User: An aspartate on one of the target's loops stands out at this site, with the end of a binder helix resting against it. The target is a Nudix hydrolase domain-containing protein from Eubacteriales, and the design is an 89-residue minibinder.

Target: MDCTFNTTEGKFNLRVGAVITDGSRVLVGKDSRVDFYTVIGGRVKLGETAEAAILREIREETGVSAEIDRLYSISEKFFRFDGIAYHELEFLFLIKPFDVSLIDETAIQCDSADQCLVWLDSTKEPDMPVFPKHLFEAVNSPDPELRFITVSEP

Starting binder: GFSLADVAQAVEQARDENEDLSAALSDEHLQELLADIAARRSDDDLLNAGDINDAIYQYFEENGLDQALALIMIDYVEDYLYEDFDFFR

Predicted structure:
Amino acid sequence: MDCTFNTTEGKFNLRVGAVITDGSRVLVGKDSRVDFYTVIGGRVKLGETAEAAILREIREETGVSAEIDRLYSISEKFFRFDGIAYHELEFLFLIKPFDVSLIDETAIQCDSADQCLVWLDSTKEPDMPVFPKHLFEAVNSPDPELRFITVSEP
Amino acid sequence: GFSLADVAQAVEQARDENEDLSAALSDEHLQELLADIAARRSDDDLLNAGDINDAIYQYFEENGLDQALALIMIDYVEDYLYEDFDFFR
Repeated sequence: MDCTFNTTEGKFNLRVGAVITDGSRVLVGKDSRVDFYTVIGGRVKLGETAEAAILREIREETGVSAEIDRLYSISEKFFRFDGIAYHELEFLFLIKPFDVSLIDETAIQCDSADQCLVWLDSTKEPDMPVFPKHLFEAVNSPDPELRFITVSEP
Repeated sequence: GFSLADVAQAVEQARDENEDLSAALSDEHLQELLADIAARRSDDDLLNAGDINDAIYQYFEENGLDQALALIMIDYVEDYLYEDFDFFR
């Protein structure tokens, strides 16, 4: 069971994300149902730590058993999606470098699949919005201190 | 957005696959709820998740049905309609 719930006033999510980079590229998720990229990750399960959750998500999405470098940011996010008000907590982790050729090739193919992984050049303007908005900063110029970030969208 | 046909199937499945929802909701309840949902369609005949949820909450409240059951239906309908989608801004 995911650490998420609907209420009459909106929806709560507890999410984790992973910054996977080879230096100038960052791995993101793309879903054909939306026009944006998101950091790879997902919802935390009840009784699961955020660290266990991100390691599970990376293995599920890439086939790789990765190692966490450190927690980069905790974001509290307030946004609307599909008519629902969201209140979200997101833990973003930096991942220790690994041989990116180990990533499952089928995960990167975006043919008729609804979802796939994409490498983005973190030094260039993306063709669609990227979430979280501080993702490229975390790759290009990481803050050495843990960041607490509030995102409030109209 | 979602078509009324897809939403109707999700709502019917939510009732049929849950013992408590099956016990609480007759076929007449489902017909009334689906009419309330249909009334919330946009100009392009589509429904968003917020309007679907509002219709479910309101219907359960107006008919003296347990709000905990409304949340069970909302969760099922969301999973049915979004499938494995979990990318959010």

How do they meet?

Expert: All structures and binding effects here are computed, and none is measured. That aspartate, target Asp82, hydrogen-bonds to the backbone of binder Ala49 and Gly50 in helix 4. In helix 5, binder Asp75 and Glu78 bond to target Asn6, and Glu78 also pairs with target Lys11. The binder's C-terminal tail runs past target Arg33, Phe81 and Gln115.

User: With the starting binder as the parent sequence, does A49G+Y82E+F85Y raise, lower or preserve binding?

Expert: It lowers predicted binding. Binder Gly49 keeps its backbone bonds but lacks the methyl group that rests against target Asp82 and Ile84. In the tail, Glu82 loses tyrosine's bonds to target Arg33 and Asp82, while Tyr85 gives up target Asp31 and Val34. Any of these losses could contribute.

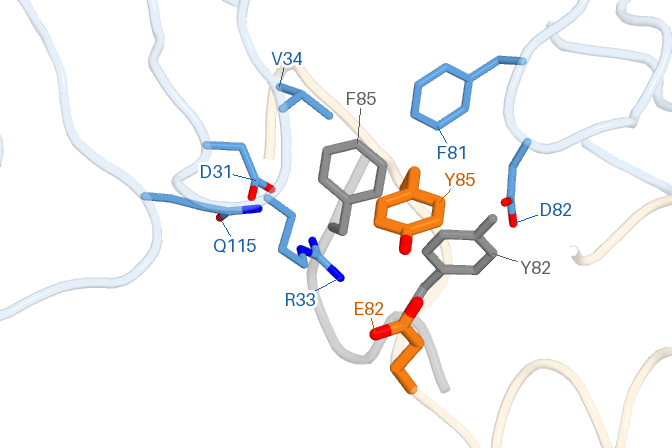
F85Y and Y82E near target Arg33, Phe81 and Asp82, with old side chains gray, new ones orange and target residues blue. In every panel, a dashed line is a polar contact in that particular model; the description keeps to bonds found in a majority of the models.

User: Is E83G+F88H likely to reinforce the interaction?

Expert: No, it is predicted to stay much as it is. Binder position 83 has no stable contact either way. His88 hydrogen-bonds to target Arg15 and lies against Thr38, both only grazed by phenylalanine, yet no clear benefit follows.

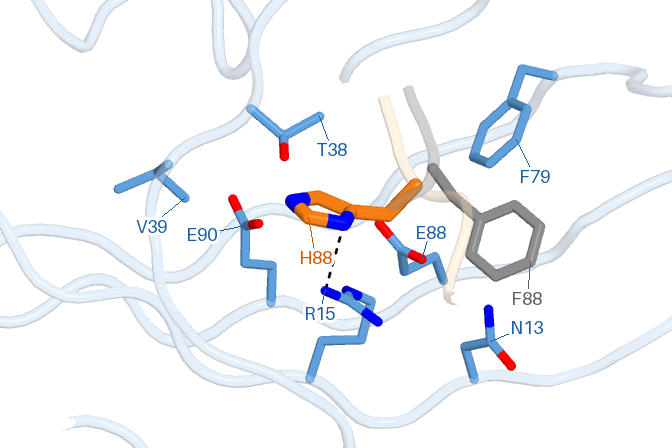
F88H beside target Asn13, Arg15 and Thr38.

User: Is the A49L+D86T variant worse at binding than the parent sequence?

Expert: No, they are comparable in the predictions. Binder Leu49 keeps alanine's contacts with target Asp82 and Ile84, so a larger side chain appears to fit. Binder Thr86 gains hydrogen bonds to target Gln115, perhaps offset by binder Asp84 losing its salt bridge to target Arg33.

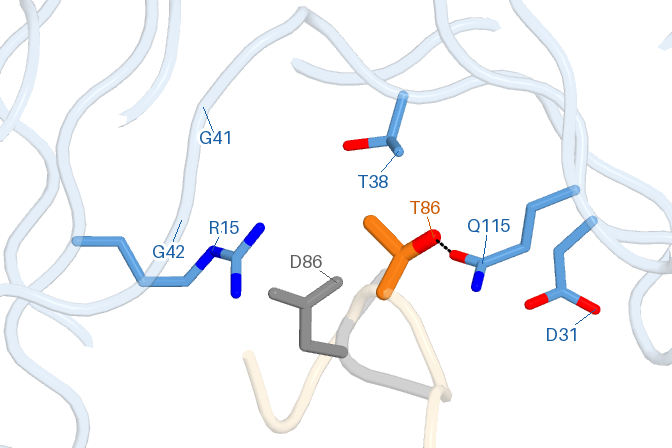
D86T near target Arg15, Gly42 and Gln115.

User: What does E78L+F87E do to binding?

Expert: It lowers predicted binding sharply, and the binder cannot be placed reliably. Leucine cannot reproduce binder Glu78's bonds to target Asn6 and Lys11, and glutamate puts a charge where binder Phe87 leans on target Gln115. Without a trustworthy structure, both explanations are inferences.

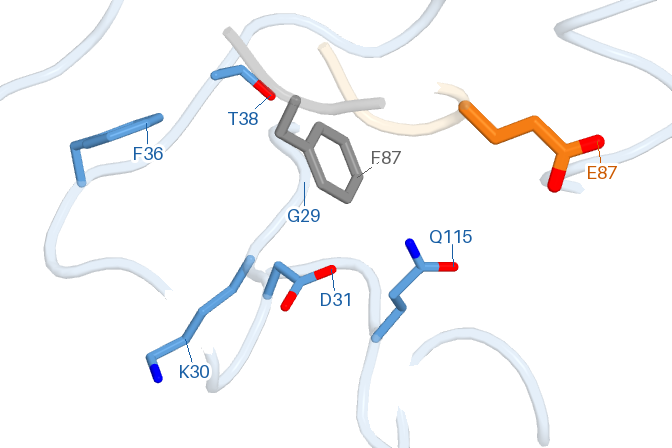
F87E, with the variant laid onto the earlier pose, near target Asp31, Thr38 and Gln115.

User: Is the interaction likely to be reinforced by A49P+F87E?

Expert: No, the prediction is that it is undermined. Binder Pro49 still touches target Asp82 and Ile84 but loses the backbone bonds, consistent with proline having no amide hydrogen. Binder Glu87 leaves target Gln115 for Phe81 and Tyr86, so proline may not be the only cause.

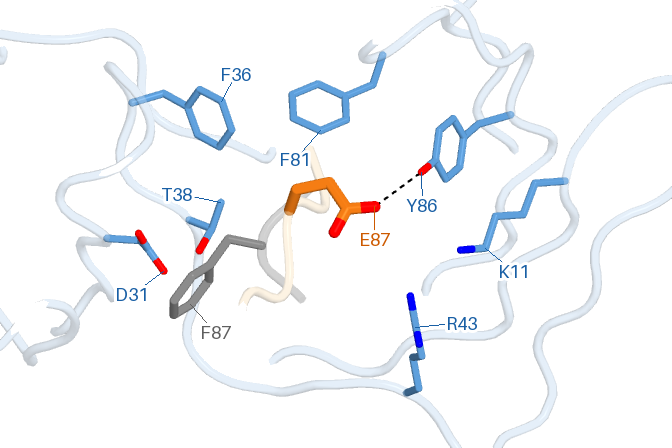
F87E near target Phe81 and Tyr86.

User: Does Y57S+F85V+F88D bind worse than the parent sequence?

Expert: No, computed binding is similar. In helix 4, binder Ser57 loses tyrosine's bond to the target Thr7 backbone, and in the tail Val85 loses target Asp31, Val34 and Phe81. Binder Asp88 gains salt bridges with target Arg15 and Arg43, which may compensate despite the nearby negative charge of target Glu88.

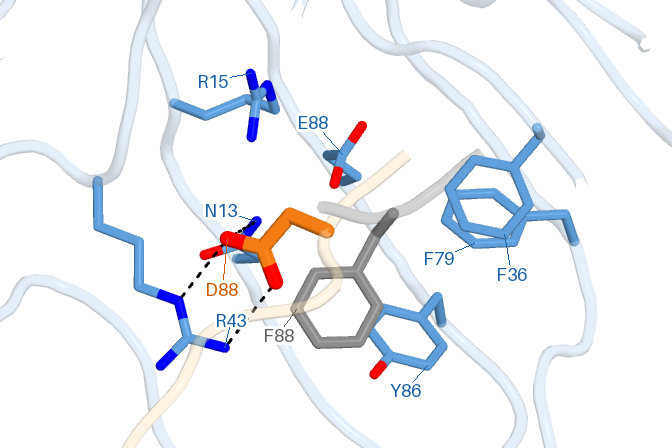
F88D among target Asn13, Arg15, Arg43 and Glu88.

User: Does F2H+A49L+E78D raise, lower or preserve binding?

Expert: It raises predicted binding, and this variant becomes the parent sequence. Near the binder's N-terminus, His2 hydrogen-bonds to target Asp82, which phenylalanine only brushes. Binder Leu49 retains alanine's contacts, and the shorter Asp78 still reaches target Asn6 and Lys11. The new bond is a plausible contributor, but no replacement is tested alone.

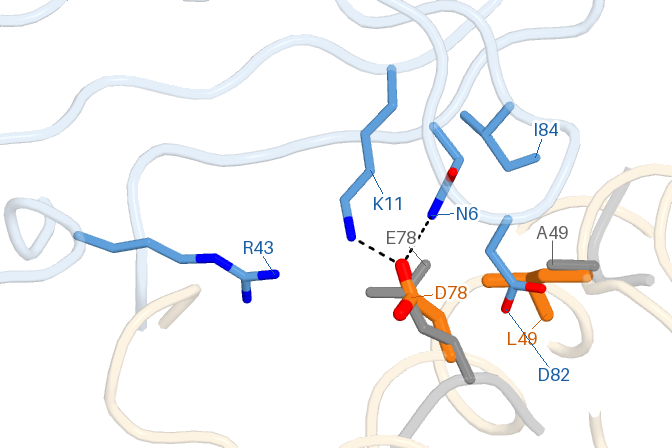
A49L and E78D with target Asn6, Lys11, Asp82 and Ile84.

User: On that new parent, is L49N+F85M+R89K likely to strengthen the interaction?

Expert: No, it is expected to weaken it. Binder Asn49 keeps leucine's contacts but sets a polar group beside the hydrophobic target Ile84. Binder Met85 loses target Val34 and Phe81, suggesting that it fills this patch less well than a flat ring. Binder Lys89 gains a backbone bond to target Arg43, which arginine only skims in this parent, but that is apparently not enough.

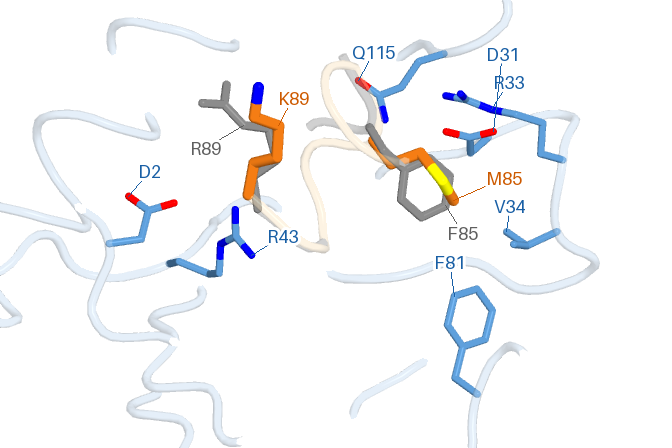
R89K and F85M near target Arg33, Val34, Arg43 and Phe81.

User: Is H2Y+N48K a poorer binder than the parent sequence?

Expert: Yes, it is predicted to be far worse. Binder Tyr2 loses histidine's bond to target Asp82, and binder Tyr82 stops packing against that same residue. Binder Lys48, just before helix 4, touches the aspartate as asparagine does, without forming a salt bridge. A disturbed fit here is plausible, though the contacts hardly explain so large a drop.

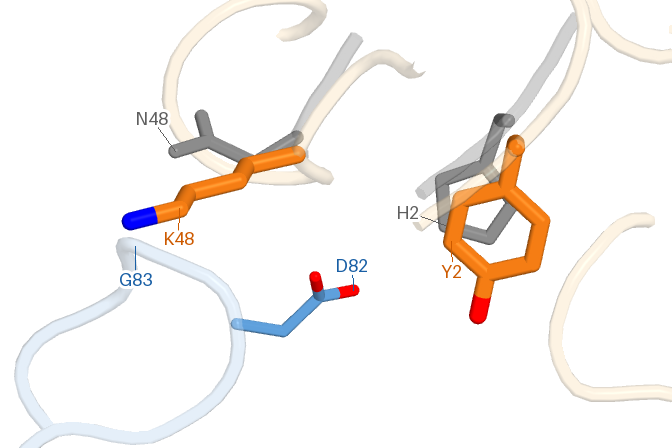
N48K and H2Y beside target Asp82 and Gly83.

User: Which way does D75Q+D84A+F85L move binding, if at all?

Expert: Computed binding falls. Binder Gln75 keeps the bond to target Asn6, but Ala84 loses the backbone bond to target Gln115. Binder Leu85 holds only target Arg33, whereas phenylalanine also covers Asp31, Val34 and Phe81. The tail therefore looks the likelier source of the loss.

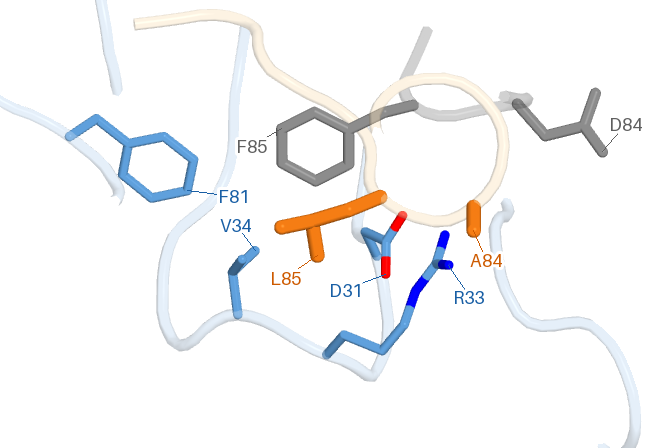
F85L and D84A, with the old binder laid onto the new pose, near target Asp31, Arg33, Val34 and Phe81.

User: Should N53S+D86S reinforce the interaction?

Expert: No, the modelled interaction is about the same. Binder Asn53 in helix 4 and Asp86 in the tail make only glancing contact, as do the serines with target Ile84 and Gln115, respectively. There is probably little to lose.

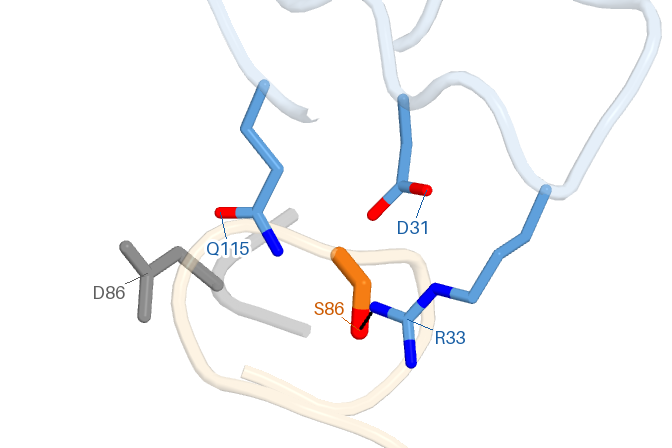
D86S near target Asp31, Arg33 and Gln115.

User: Is N48Y+Y57L+Y82K worse at binding than the parent sequence?

Expert: Yes, it is predicted to be worse. Binder Tyr48 still touches target Asp82. Binder Leu57 stays against target Thr8 but has no hydroxyl to bond to the backbone there or at Thr7. Binder Lys82 forms a salt bridge with target Asp82 while losing the ring's packing against it and Phe81, so an added charge pair does not guarantee a net gain.

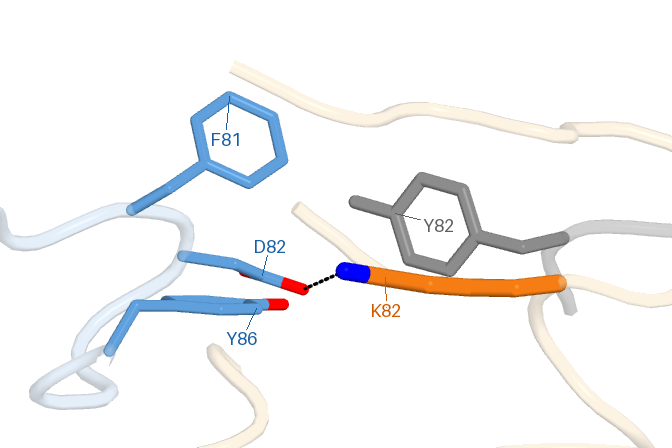
Y82K beside target Phe81, Asp82 and Tyr86.

User: Does Y57T+D78G raise, lower or preserve binding?

Expert: It lowers modelled binding. Binder Thr57 has a hydroxyl but seems too short to bond to the backbone of target Thr7 and Thr8. Binder Gly78 loses the links to target Asn6 and Lys11 and may loosen helix 5. Since an earlier variant tolerates serine at 57, the missing acid is the stronger suspect, though that variant may have compensating gains.

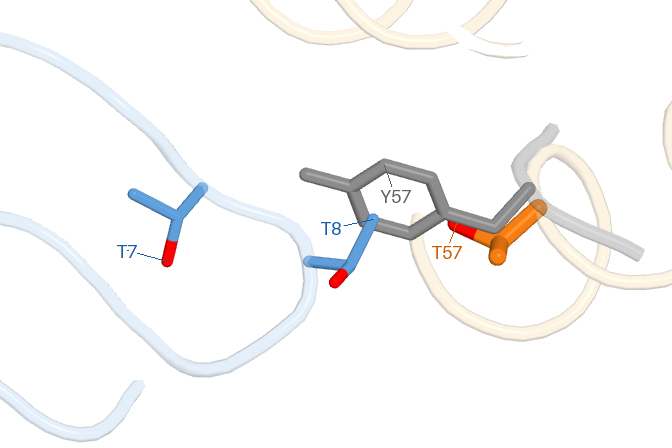
Y57T beside target Thr7 and Thr8.

User: Is D84E+D86P likely to reinforce the interaction?

Expert: No, it is predicted to undermine it. Binder Glu84 adds a salt bridge and a backbone bond to target Arg33, and Pro86 sits more closely against target Gln115. However, binder Phe85, between them, loses target Phe81. Proline's restricted backbone might displace the ring, but the contacts leave the cause uncertain.

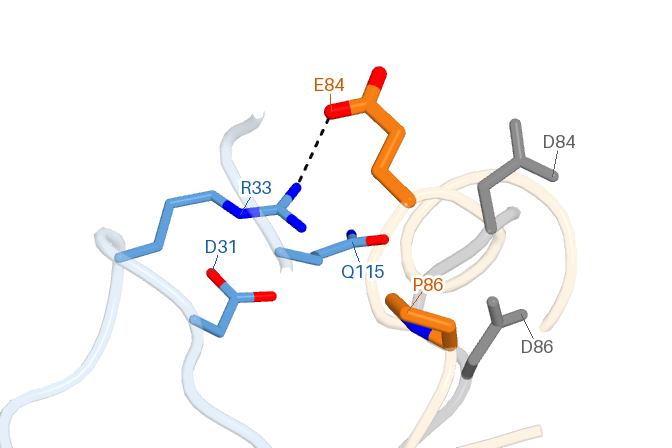
D86P and D84E near target Asp31, Arg33 and Gln115.

User: Does L49H+D75H+F85Y bind worse than the parent sequence?

Expert: Yes, far worse by prediction. Binder His49 keeps leucine's contacts, but His75 loses the bond to target Asn6, and Tyr85 retains only target Arg33. Binder His2 also loses its bond to target Asp82, and binder Tyr82 its packing on target Phe81 and Asp82. Several patches loosening together may explain the size of the drop.

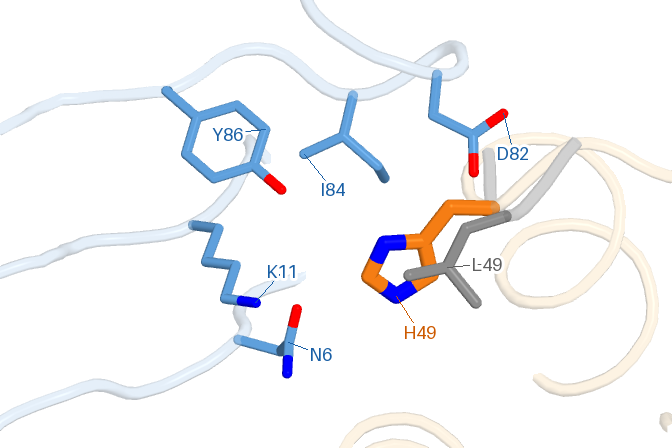
L49H near target Asp82, Ile84 and Tyr86.

User: What does Y82W+F88H do to binding?

Expert: It raises predicted binding, and both replacements pass into the parent sequence. Binder Trp82 keeps tyrosine's packing and its hydrogen bond to target Asp82, while the larger ring also covers target Arg33 and Val34. Binder His88 trades target Phe36 and Thr38 for contact with Arg15 and a bond to Arg43. The earlier variant containing F88H shows no gain, which points toward tryptophan, but its background differs, so the credit remains unsettled.

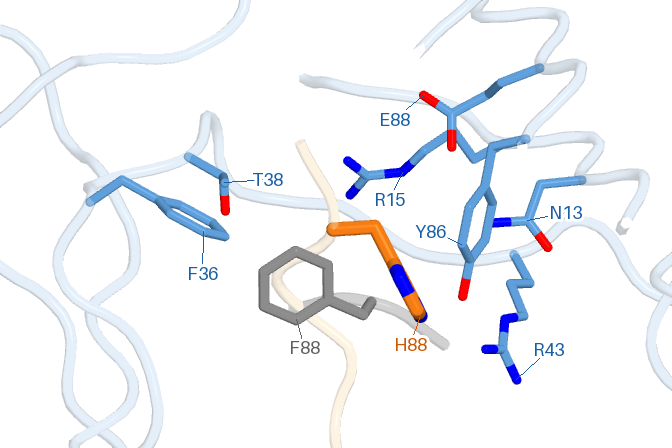
F88H among target Arg15, Phe36, Thr38 and Arg43.

User: Is the interaction likely to be reinforced by G50F+L81E?

Expert: No, it is predicted to be badly undermined, with no dependable bound arrangement. Binder Gly50 bonds backbone to backbone with target Asp82, an approach that a bulky ring could block. Binder Leu81 scarcely reaches target Arg33, but a charge there might disturb the packing of helix 5. Neither effect is isolated.

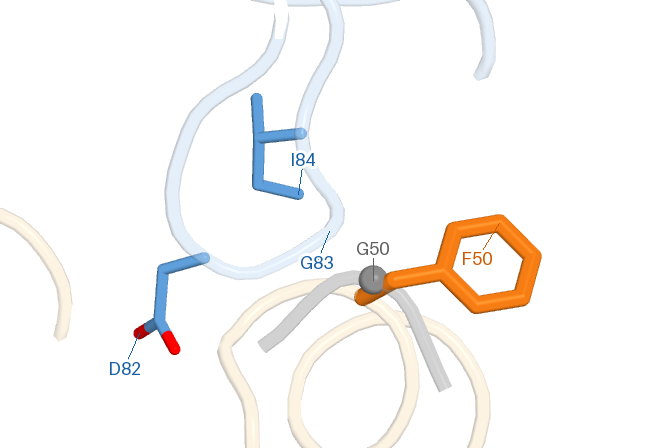
G50F near target Asp82, Gly83 and Ile84.

User: Which design comes out best, and what does this target want from a binder?

Expert: The best carries F2H+A49L+E78D+Y82W+F88H. It is predicted to bind far better than the start, with a confidently modelled interface.

Final binder: GHSLADVAQAVEQARDENEDLSAALSDEHLQELLADIAARRSDDDLLNLGDINDAIYQYFEENGLDQALALIMIDYVDDYLWEDFDFHR

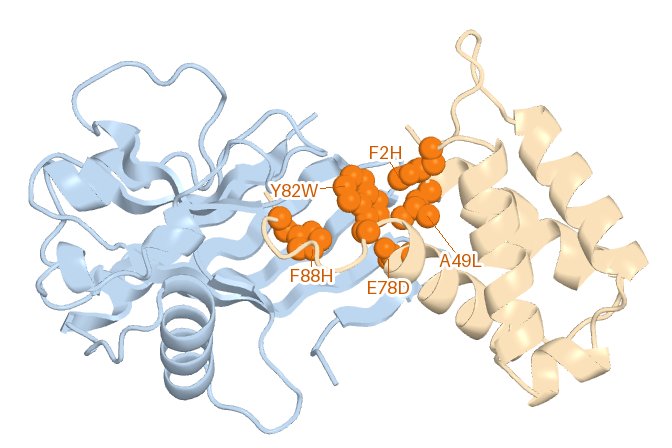
The whole final complex, with the target pale blue, the binder pale orange and side chains that differ from the start as orange spheres.

The predictions favor surrounding target Asp82 with hydrogen bonds, from the binder backbone at 49 and 50, histidine at 2 and tryptophan at 82. Alanine or leucine suits binder position 49, beside target Ile84, and glycine at 50 appears to leave room for the close approach.

Along target Asn6 to Lys11, they favor keeping binder Asp75, an acid at 78 and Tyr57, although serine at 57 is tolerated in one combination. In the binder's tail, phenylalanine at 85 covers target Asp31, Arg33, Val34 and Phe81 more fully than any alternative tried, though the variant with valine holds level. Histidine or aspartate at 88 can engage target Arg15 and Arg43. Contacts at the tail's end shift between models and are less certain.

The predictions disfavor variants with glycine, proline or a polar residue at binder position 49, bulk at 50, no acid at 78, a charged residue at 82, proline at 86 or glutamate at 87, as well as H2Y+N48K. Because every variant combines replacements, these preferences for single positions remain inferences.